# Fitting a minibinder to a DUF4143 domain

A protein surface that mixes exposed backbone, greasy side chains and charged groups poses an awkward chemical problem. Covering the greasy parts is favorable, but polar groups that lose their water along the way need new partners. Our target, a DUF4143 domain-containing protein from a Flavobacteriaceae bacterium, presents just such a surface.

Target sequence: MVHYNDTYGYKVDAIVQKRNGDYAAFEIKLGVGYIEEAAANLKKFAANIDLEKMESPKSLNIITGTGMSYSRPDGINVISLASLGV

The starting minibinder, 92 residues long: QLEELFRARIPKNEDSYAELIIELYKVLKERVSPEWVKIIYIIIRLMRPILNDIESNEKIIIYLFGKDGVLIIIIEVDDDEITVTIYLFDRR

Modelled complex:
């Protein structure tokens, strides 16, 4: 598997970037509630960013299929698809 | 290796967004894996409510990293319109 910003084997499912270079990183865990594992992976991604090549992400986010949306004490956002309706 | 899969320029209104979502799904389900289709659907659900709130002259680039490549979604916002372009970078 090839990953755009993965120089150390750490990976995320998606990156959303604005014109000014600010970006958010996402882990997507559909149908399975592995929030703590996803959070650990996001933290590893953020900790291993080569700051000479790219900025730290503005937010770290976990998308889940079920449950409620909330912000974790560590600052990682949990976004539940079930809480969006439709 | 870089292929343009989709391009549309639409007015900023709910009817245009609904039509865009339908057309986007029709094109992408034939060209990308089912896993990516599900992720793109998720992104559309998250972005649709805020599309009118994105500032003019803003550009949003979404990278989806997959087994066989990278899907790149570019959303460019003007005063009156939004342009959506999708590229597939096939690394195989």
């Amino acid at each position: 598997m090839v990953h755009y910003n993965d120089t150390y084997g750490y990976k995320v499912d998606a990156i959303v970037q604005k014109r000014n270079g600010d970006y958010a990183a996402f882990e997507i865990k559909l149908g399975v509630g592995y929030i703590e594992e996803a959070a650990a992976n996001l933290k590893k991604f953020a900790a291993n960013i080569d700051l000479e090549k790219m900025e730290s992400p503005k937010s770290l986010n976990i998308i889940t299929g079920t449950g409620m949306s909330y912000s974790r004490p560590d600052g990682i956002n949990v976004i539940s698809l079930a809480s969006l309706g439709v | 290796q870089l292929e343009e899969l989709f391009r549309a320029r639409i007015p900023k209104n709910e009817d245009s967004y609904a039509e865009l979502i339908i057309e986007l799904y029709k094109v992408l389900k034939e060209r990308v894996s089912p896993e990516w289709v599900k992720i793109i659907y998720i992104i559309i659900r998250l972005m649709r409510p805020i599309l009118n709130d994105i500032e003019s002259n803003e550009k949003i680039i979404i990278y989806l990293f997959g087994k066989d490549g990278v899907l790149i979604i570019i959303i460019e916002v003007d005063d009156d319109e939004i342009t959506v372009t999708i590229y597939l970078f096939d690394r195989r």

The binder's second strand pairs with a target strand through backbone hydrogen bonds, while its second helix rests against target Ile63, Leu81 and Leu84. All structures and binding changes here come from a computational model, not from measurement. Each variant is built on the running best, initially the starting design, and compared with it.

## The paired strand and its neighboring helix

Is the Y63F+L64K variant worth pursuing for binding? Binder Tyr63 pairs backbones with target Ile15 and rests against it, while binder Leu64 only grazes target Asp13 and Ala14.

Result: No, it is predicted to bind far worse. Phe63 keeps both interactions with target Ile15, and Lys64 meets target Asp13, but binder Ile60 loses contact with target Lys18. The cost may lie in the missing hydroxyl or in putting a charge where leucine sat; this pair cannot tell us which.

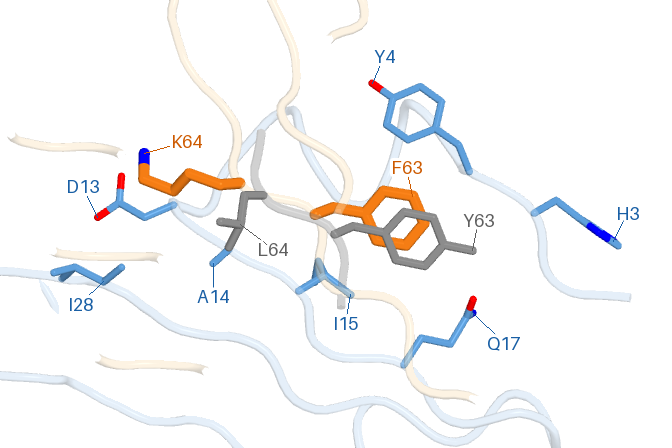
Y63F+L64K near target Asp13, Ala14 and Ile15, with old side chains in gray, new ones in orange and target residues in blue. Each close-up shows one of several predicted models, with close polar atoms joined by dashes; the description keeps to bonds found in a majority of the models.

Would I61W be a step backward for this binder? Its Ile61 holds target Gln17 through backbone hydrogen bonding.

Result: No, the prediction is more like standing still, and the substitution is not kept. Trp61 retains the backbone link and spreads over target Gln17, Lys18 and Arg19. Meanwhile, binder Lys59 and Ile60 give up their packing on that stretch, so the ring may simply trade one contact for another.

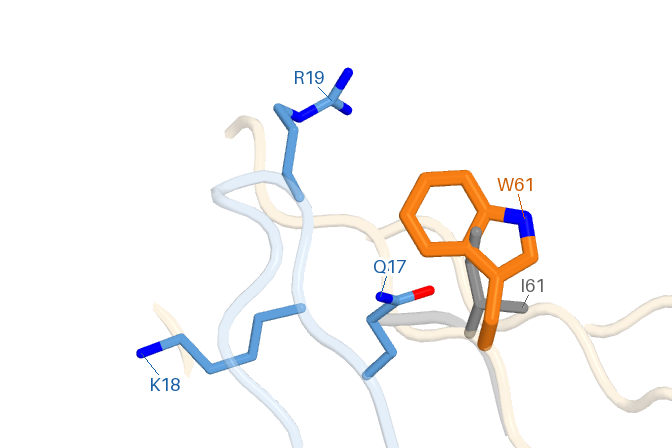
I61W beside target Gln17, Lys18 and Arg19.

Consider L46W, at a helix position where the binder's leucine touches target Ile63 and Leu84. Does it raise, lower, or preserve binding to the target?

Result: It roughly preserves predicted binding, so Leu46 stays. The tryptophan keeps target Leu84, leaves Ile63, and reaches Val16, Phe26 and Ile79. This hydrophobic patch seems to have room for a larger side chain without rewarding it.

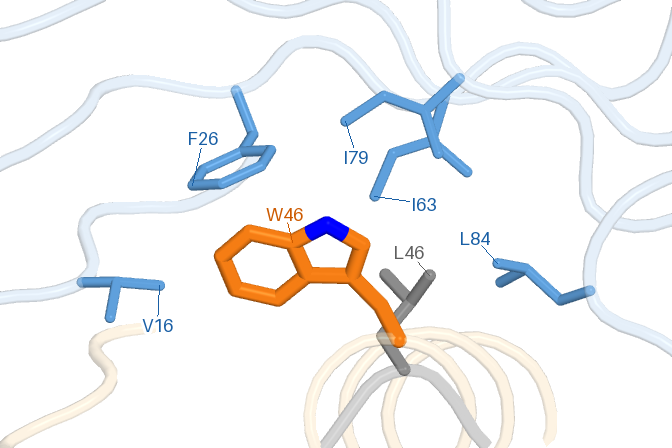
L46W among target Val16, Phe26, Ile63, Ile79 and Leu84.

Will K59Q+Y63L let the binder engage the target more strongly? On its strand, Lys59 and Tyr63 pair with and lean against target Arg19 and Ile15, respectively.

Result: No, less strongly in the model, and the starting design remains the running best. Both replacements keep those interactions, and binder Phe65 adds target Ala14, so the contacts do not explain the decline.

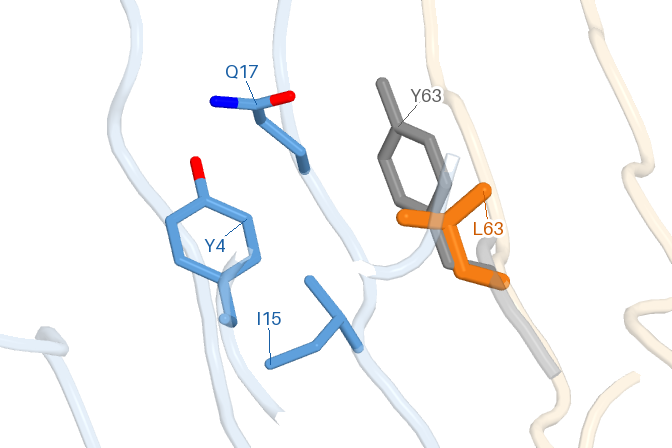
Y63L with target Tyr4, Ile15 and Gln17.

## Around target Asp13 and Ile28

Is the I39K variant worth pursuing for binding? Ile39, on the binder's second helix, makes only glancing contact with target Ile28.

Result: Yes, it is predicted to bind better and becomes the running best. Lys39 forms a salt bridge with target Asp13. Binder Ile42 also gains contact with target Ile28, and binder Phe65 with target Val12. The likely benefit is that a long, positive side chain reaches a carboxylate to which isoleucine has nothing to offer.

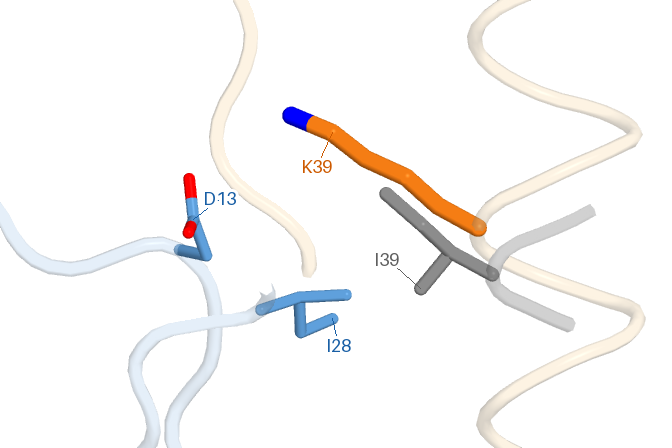
I39K near target Asp13 and Ile28.

Would I43F+L64N be a step backward? Ile43 on the binder's helix just brushes target Ala14 and Ile28, and Leu64 on its strand skims target Asp13 and Ala14.

Result: Yes, computed binding worsens, and the pair is dropped. Phe43 nestles among target Ala14, Val16, Phe26, Ile28 and Ile63, while Asn64 stays peripheral. However, binder Arg45 loses its hydrogen bond to the backbone of target Leu81. The bulky ring may shift the helix, or asparagine, a poor strand former, may unsettle the strand.

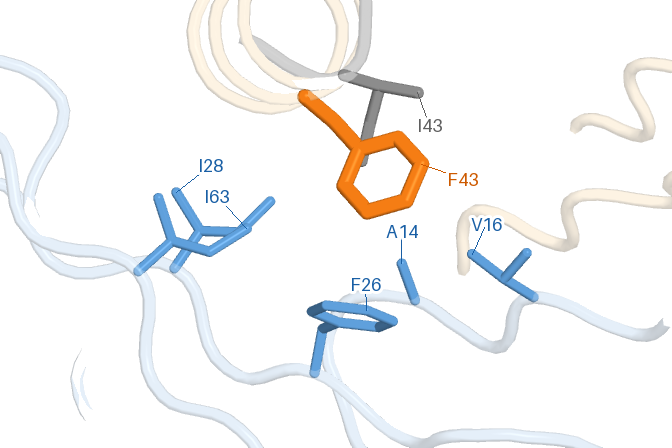
I43F among target Ala14, Val16, Phe26, Ile28 and Ile63.

## Across the strand and the helix face

Consider Y63M+F65A. In the running best, binder Tyr63 touches target Met1 and Ile15, and binder Phe65 touches target Val2, Val12, Ala14 and Ile15. Does the pair raise, lower, or preserve binding?

Result: It lowers predicted binding sharply and is discarded. Backbone pairing survives, but Met63 packs only against target Ile15, and Ala65 exchanges the hydrophobic cluster for target Lys11. Binder Arg45 again loses its bond to target Leu81. Removing both rings probably leaves too much nonpolar surface uncovered.

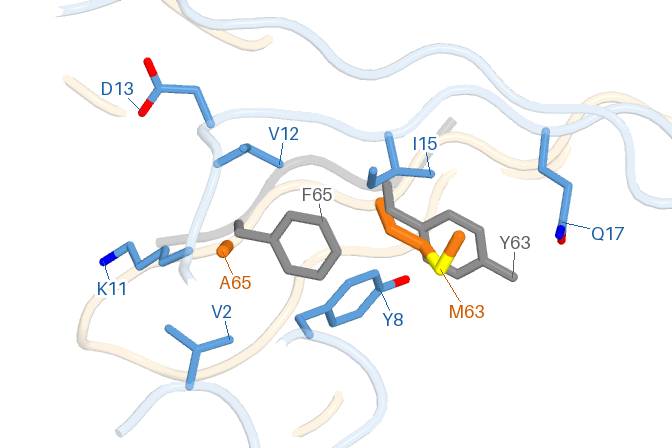
Y63M+F65A with target Val2, Lys11, Val12, Asp13 and Ile15.

Will K39E+E58D let the binder engage more strongly? Its Lys39 bridges to target Asp13, while its Glu58 lies against target Lys18 and hydrogen bonds to the backbone of target Arg19.

Result: No, far less strongly by prediction, so neither is kept. Glu39 touches target Ile28 but puts a negative charge beside Asp13, and the shorter Asp58 hardly reaches its former partners. Turning attraction into repulsion is a likely cause, though the loss of reach may contribute too.

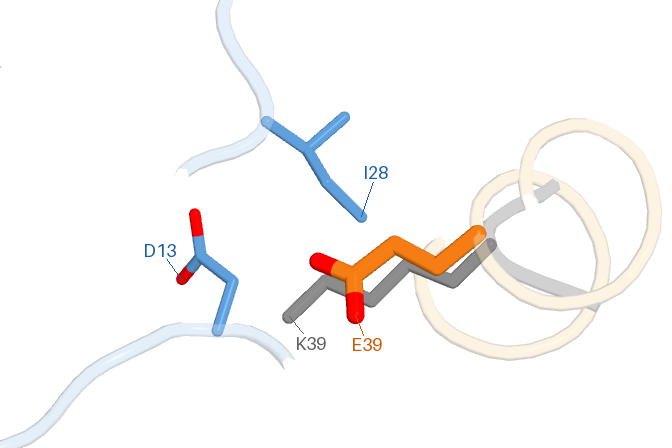
K39E near target Asp13 and Ile28.

Is the I62D variant worth pursuing for binding? Ile62, midway along the binder's strand, sits against target Val16.

Result: No, it is expected to bind far worse and is set aside. The model cannot place this variant reliably, leaving no new contacts to interpret. Aspartate is costly to bury beside valine and poorly suited to strands, and either could explain the drop.

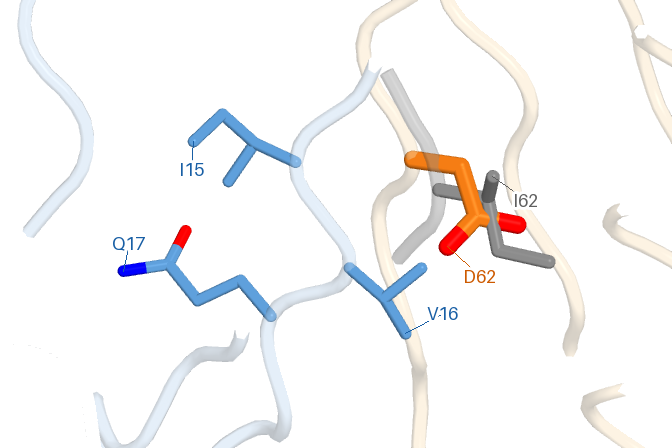
I62D with target Ile15, Val16 and Gln17.

Would I42V+E58M be a step backward? Binder Ile42 touches target Ile28 and Leu81, and binder Glu58 engages target Lys18 and the Arg19 backbone.

Result: Yes, modelled binding worsens, and the running best still carries only I39K. Val42 keeps its partners and adds target Ile63. Met58 stays against target Lys18 but loses the hydrogen bond to Arg19. That loss is a plausible cause, although the smaller valine, less at home in a helix, may share the blame.

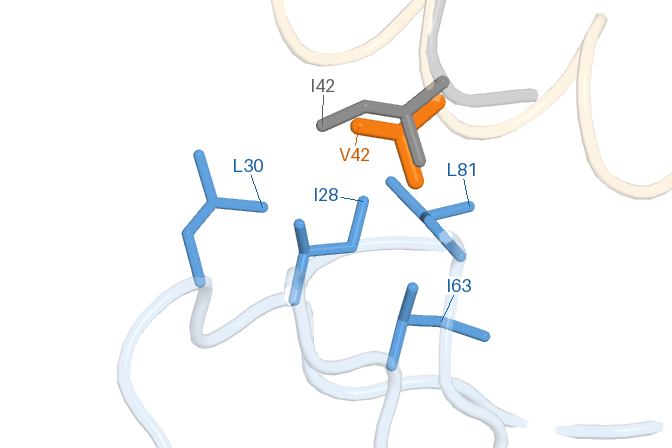
I42V among target Ile28, Leu30, Ile63 and Leu81.

Consider Y63I alone, replacing the binder tyrosine that rests on target Met1 and Ile15. Does it raise, lower, or preserve binding?

Result: It lowers predicted binding, so tyrosine stays. The isoleucine keeps the backbone pairing with target Ile15 but packs against neither residue, and binder Arg45 loses its bond to target Leu81. Isoleucine suits strands well, which suggests that tyrosine's particular shape and chemistry matter here.

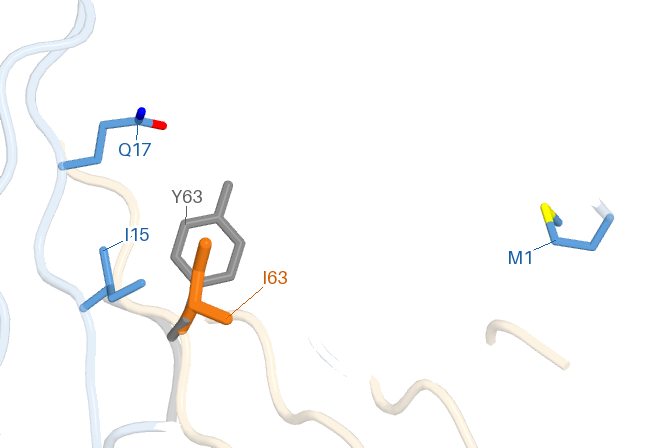
Y63I with target Met1, Ile15 and Gln17.

## The rim near target Lys29 and Arg19

Will K38Y+K59R let the binder engage the target more strongly? Lys38 on its helix has no lasting target contact, while Lys59 on its strand pairs with and lies against target Arg19.

Result: Yes, more strongly in the prediction, and both join the running best. Tyr38 covers target Ile28, Lys29 and Leu30 and hydrogen bonds to the Lys29 backbone. Arg59 keeps the old interactions, though its charge sits near that of target Arg19. Binder Lys39 now also packs against target Asp13, while binder Leu46 leaves target Ile63. The tyrosine's new footprint is an appealing explanation, but neither substitution is tested alone.

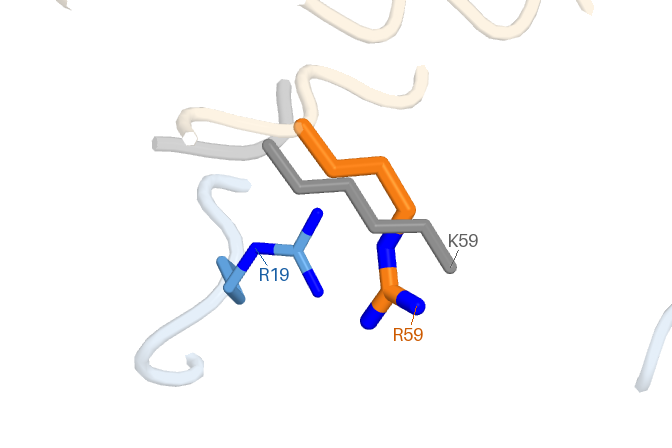
K59R beside target Arg19.

Is the Y38F variant worth pursuing for binding? It removes the hydroxyl from binder Tyr38, which bonds to the target's Lys29 backbone and lies across Ile28, Lys29 and Leu30.

Result: Not for binding; the prediction is essentially unchanged, and Tyr38 stays. Phe38 keeps the packing without the hydrogen bond. That bond apparently adds little, perhaps because water serves its partners about as well.

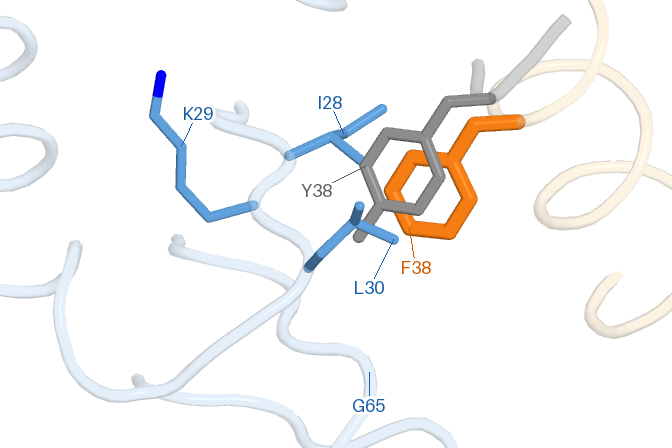
Y38F with target Ile28, Lys29, Leu30 and Gly65.

## The helices and the target's C-terminal end

Would I21R+N52L be a step backward? Neither Ile21 on the binder's first helix nor Asn52 on its second touches the target consistently.

Result: No, it is a predicted step forward, and both are carried into the running best. Arg21 hydrogen bonds to the backbone of target Val86. Binder Arg45 gains packing against target Leu84 and Val86, and binder Ile43 against target Ile28. Arginine may help secure the target's tail, while Leu52, still without a steady partner, could stabilize its own helix. Their shares cannot be separated.

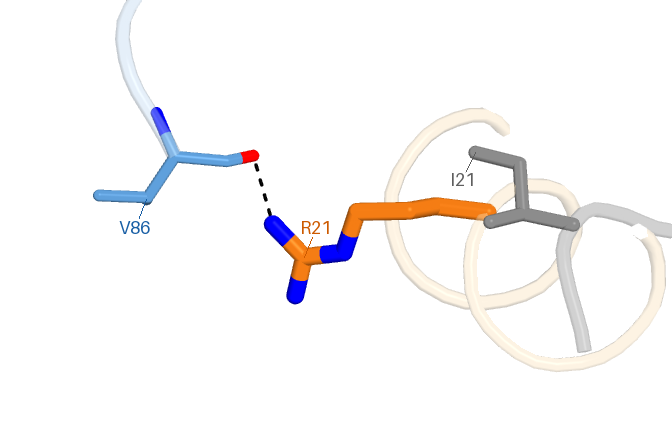
I21R near target Val86.

Consider K39L. Binder Lys39 lies against target Asp13 and Ile28 and forms a salt bridge with the aspartate. Does the substitution raise, lower, or preserve binding?

Result: It lowers computed binding, so lysine stays. Leu39 merely grazes target Ile28, and the salt bridge is gone. Binder Arg21 and Tyr38 also lose their hydrogen bonds to the target, and Tyr38 slips off target Ile28. With leucine and isoleucine both trailing lysine, positive charge looks like the useful feature.

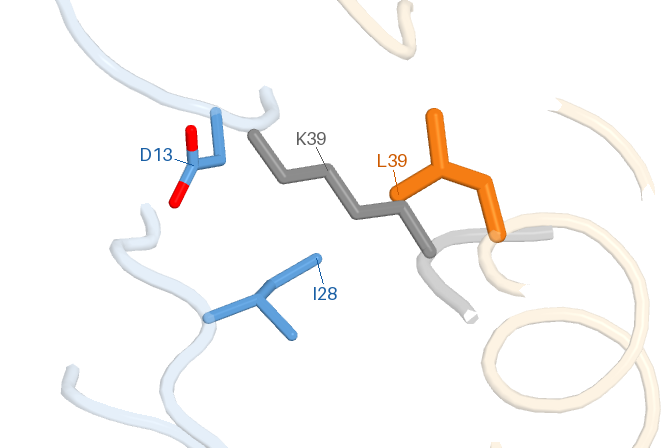
K39L near target Asp13 and Ile28.

Will R45E+L64V let the binder engage more strongly? Its Arg45 bonds to the backbones of target Leu81 and Gly85 and rests on Leu81, Leu84 and Val86. Its Leu64 lightly brushes target Asp13, Ala14 and Ile28.

Result: No, less strongly in the model, and the running best stands. Glu45 finds no stable target contact, and Val64 remains marginal. Binder Arg21 lets go of target Val86, and binder Tyr38 of target Lys29. Glutamate cannot donate hydrogen bonds to backbone carbonyls as arginine does, which may explain the decline, though valine could contribute.

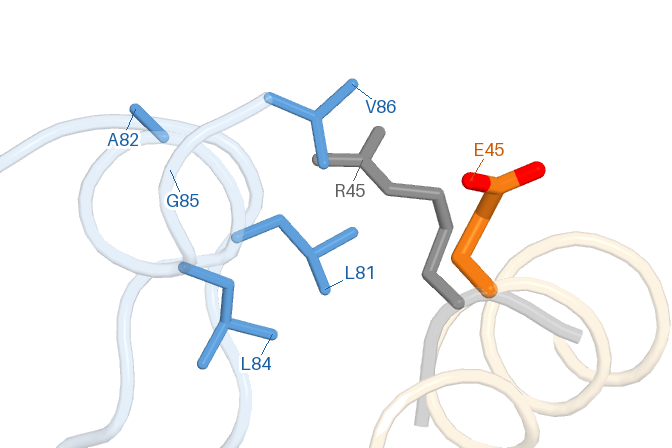
R45E with target Leu81, Ala82, Leu84, Gly85 and Val86.

## The whole interface

The overall best design is I21R+K38Y+I39K+N52L+K59R. It is predicted to bind far better than the start, with a confidently modelled interface.

Its sequence: QLEELFRARIPKNEDSYAELRIELYKVLKERVSPEWVYKIYIIIRLMRPILLDIESNERIIIYLFGKDGVLIIIIEVDDDEITVTIYLFDRR

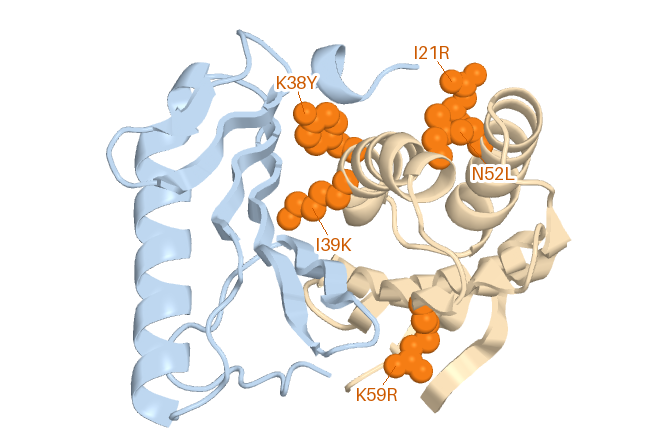
The final complex, with the target in pale blue, the binder in pale orange and side chains that differ from the start as orange spheres.

What does this target want? The predictions favor a binder strand paired along target Asp13 to Arg19, with suitable side chains on top of that backbone pairing: hydrophobic Ile62 against target Val16, and Tyr63 against target Ile15. Binder Phe65, Glu58 and Leu64 also look worth keeping, though that evidence comes only from paired substitutions.

On the binder's helices, the clearest preference is a positive side chain at 39, facing target Asp13. The favored design also has an aromatic ring at 38, with the hydroxyl optional, nonpolar residues at 42, 43 and 46, and arginines at 21 and 45 that reach the backbone of the target's tail.

The predictions argue against aspartate at binder position 62, aliphatic residues at 39 or 63 and, less directly, acids at 39 or 45. They also offer no reward for bulk alone: tryptophan at 46 or 61 touches more of the target while leaving predicted binding about the same.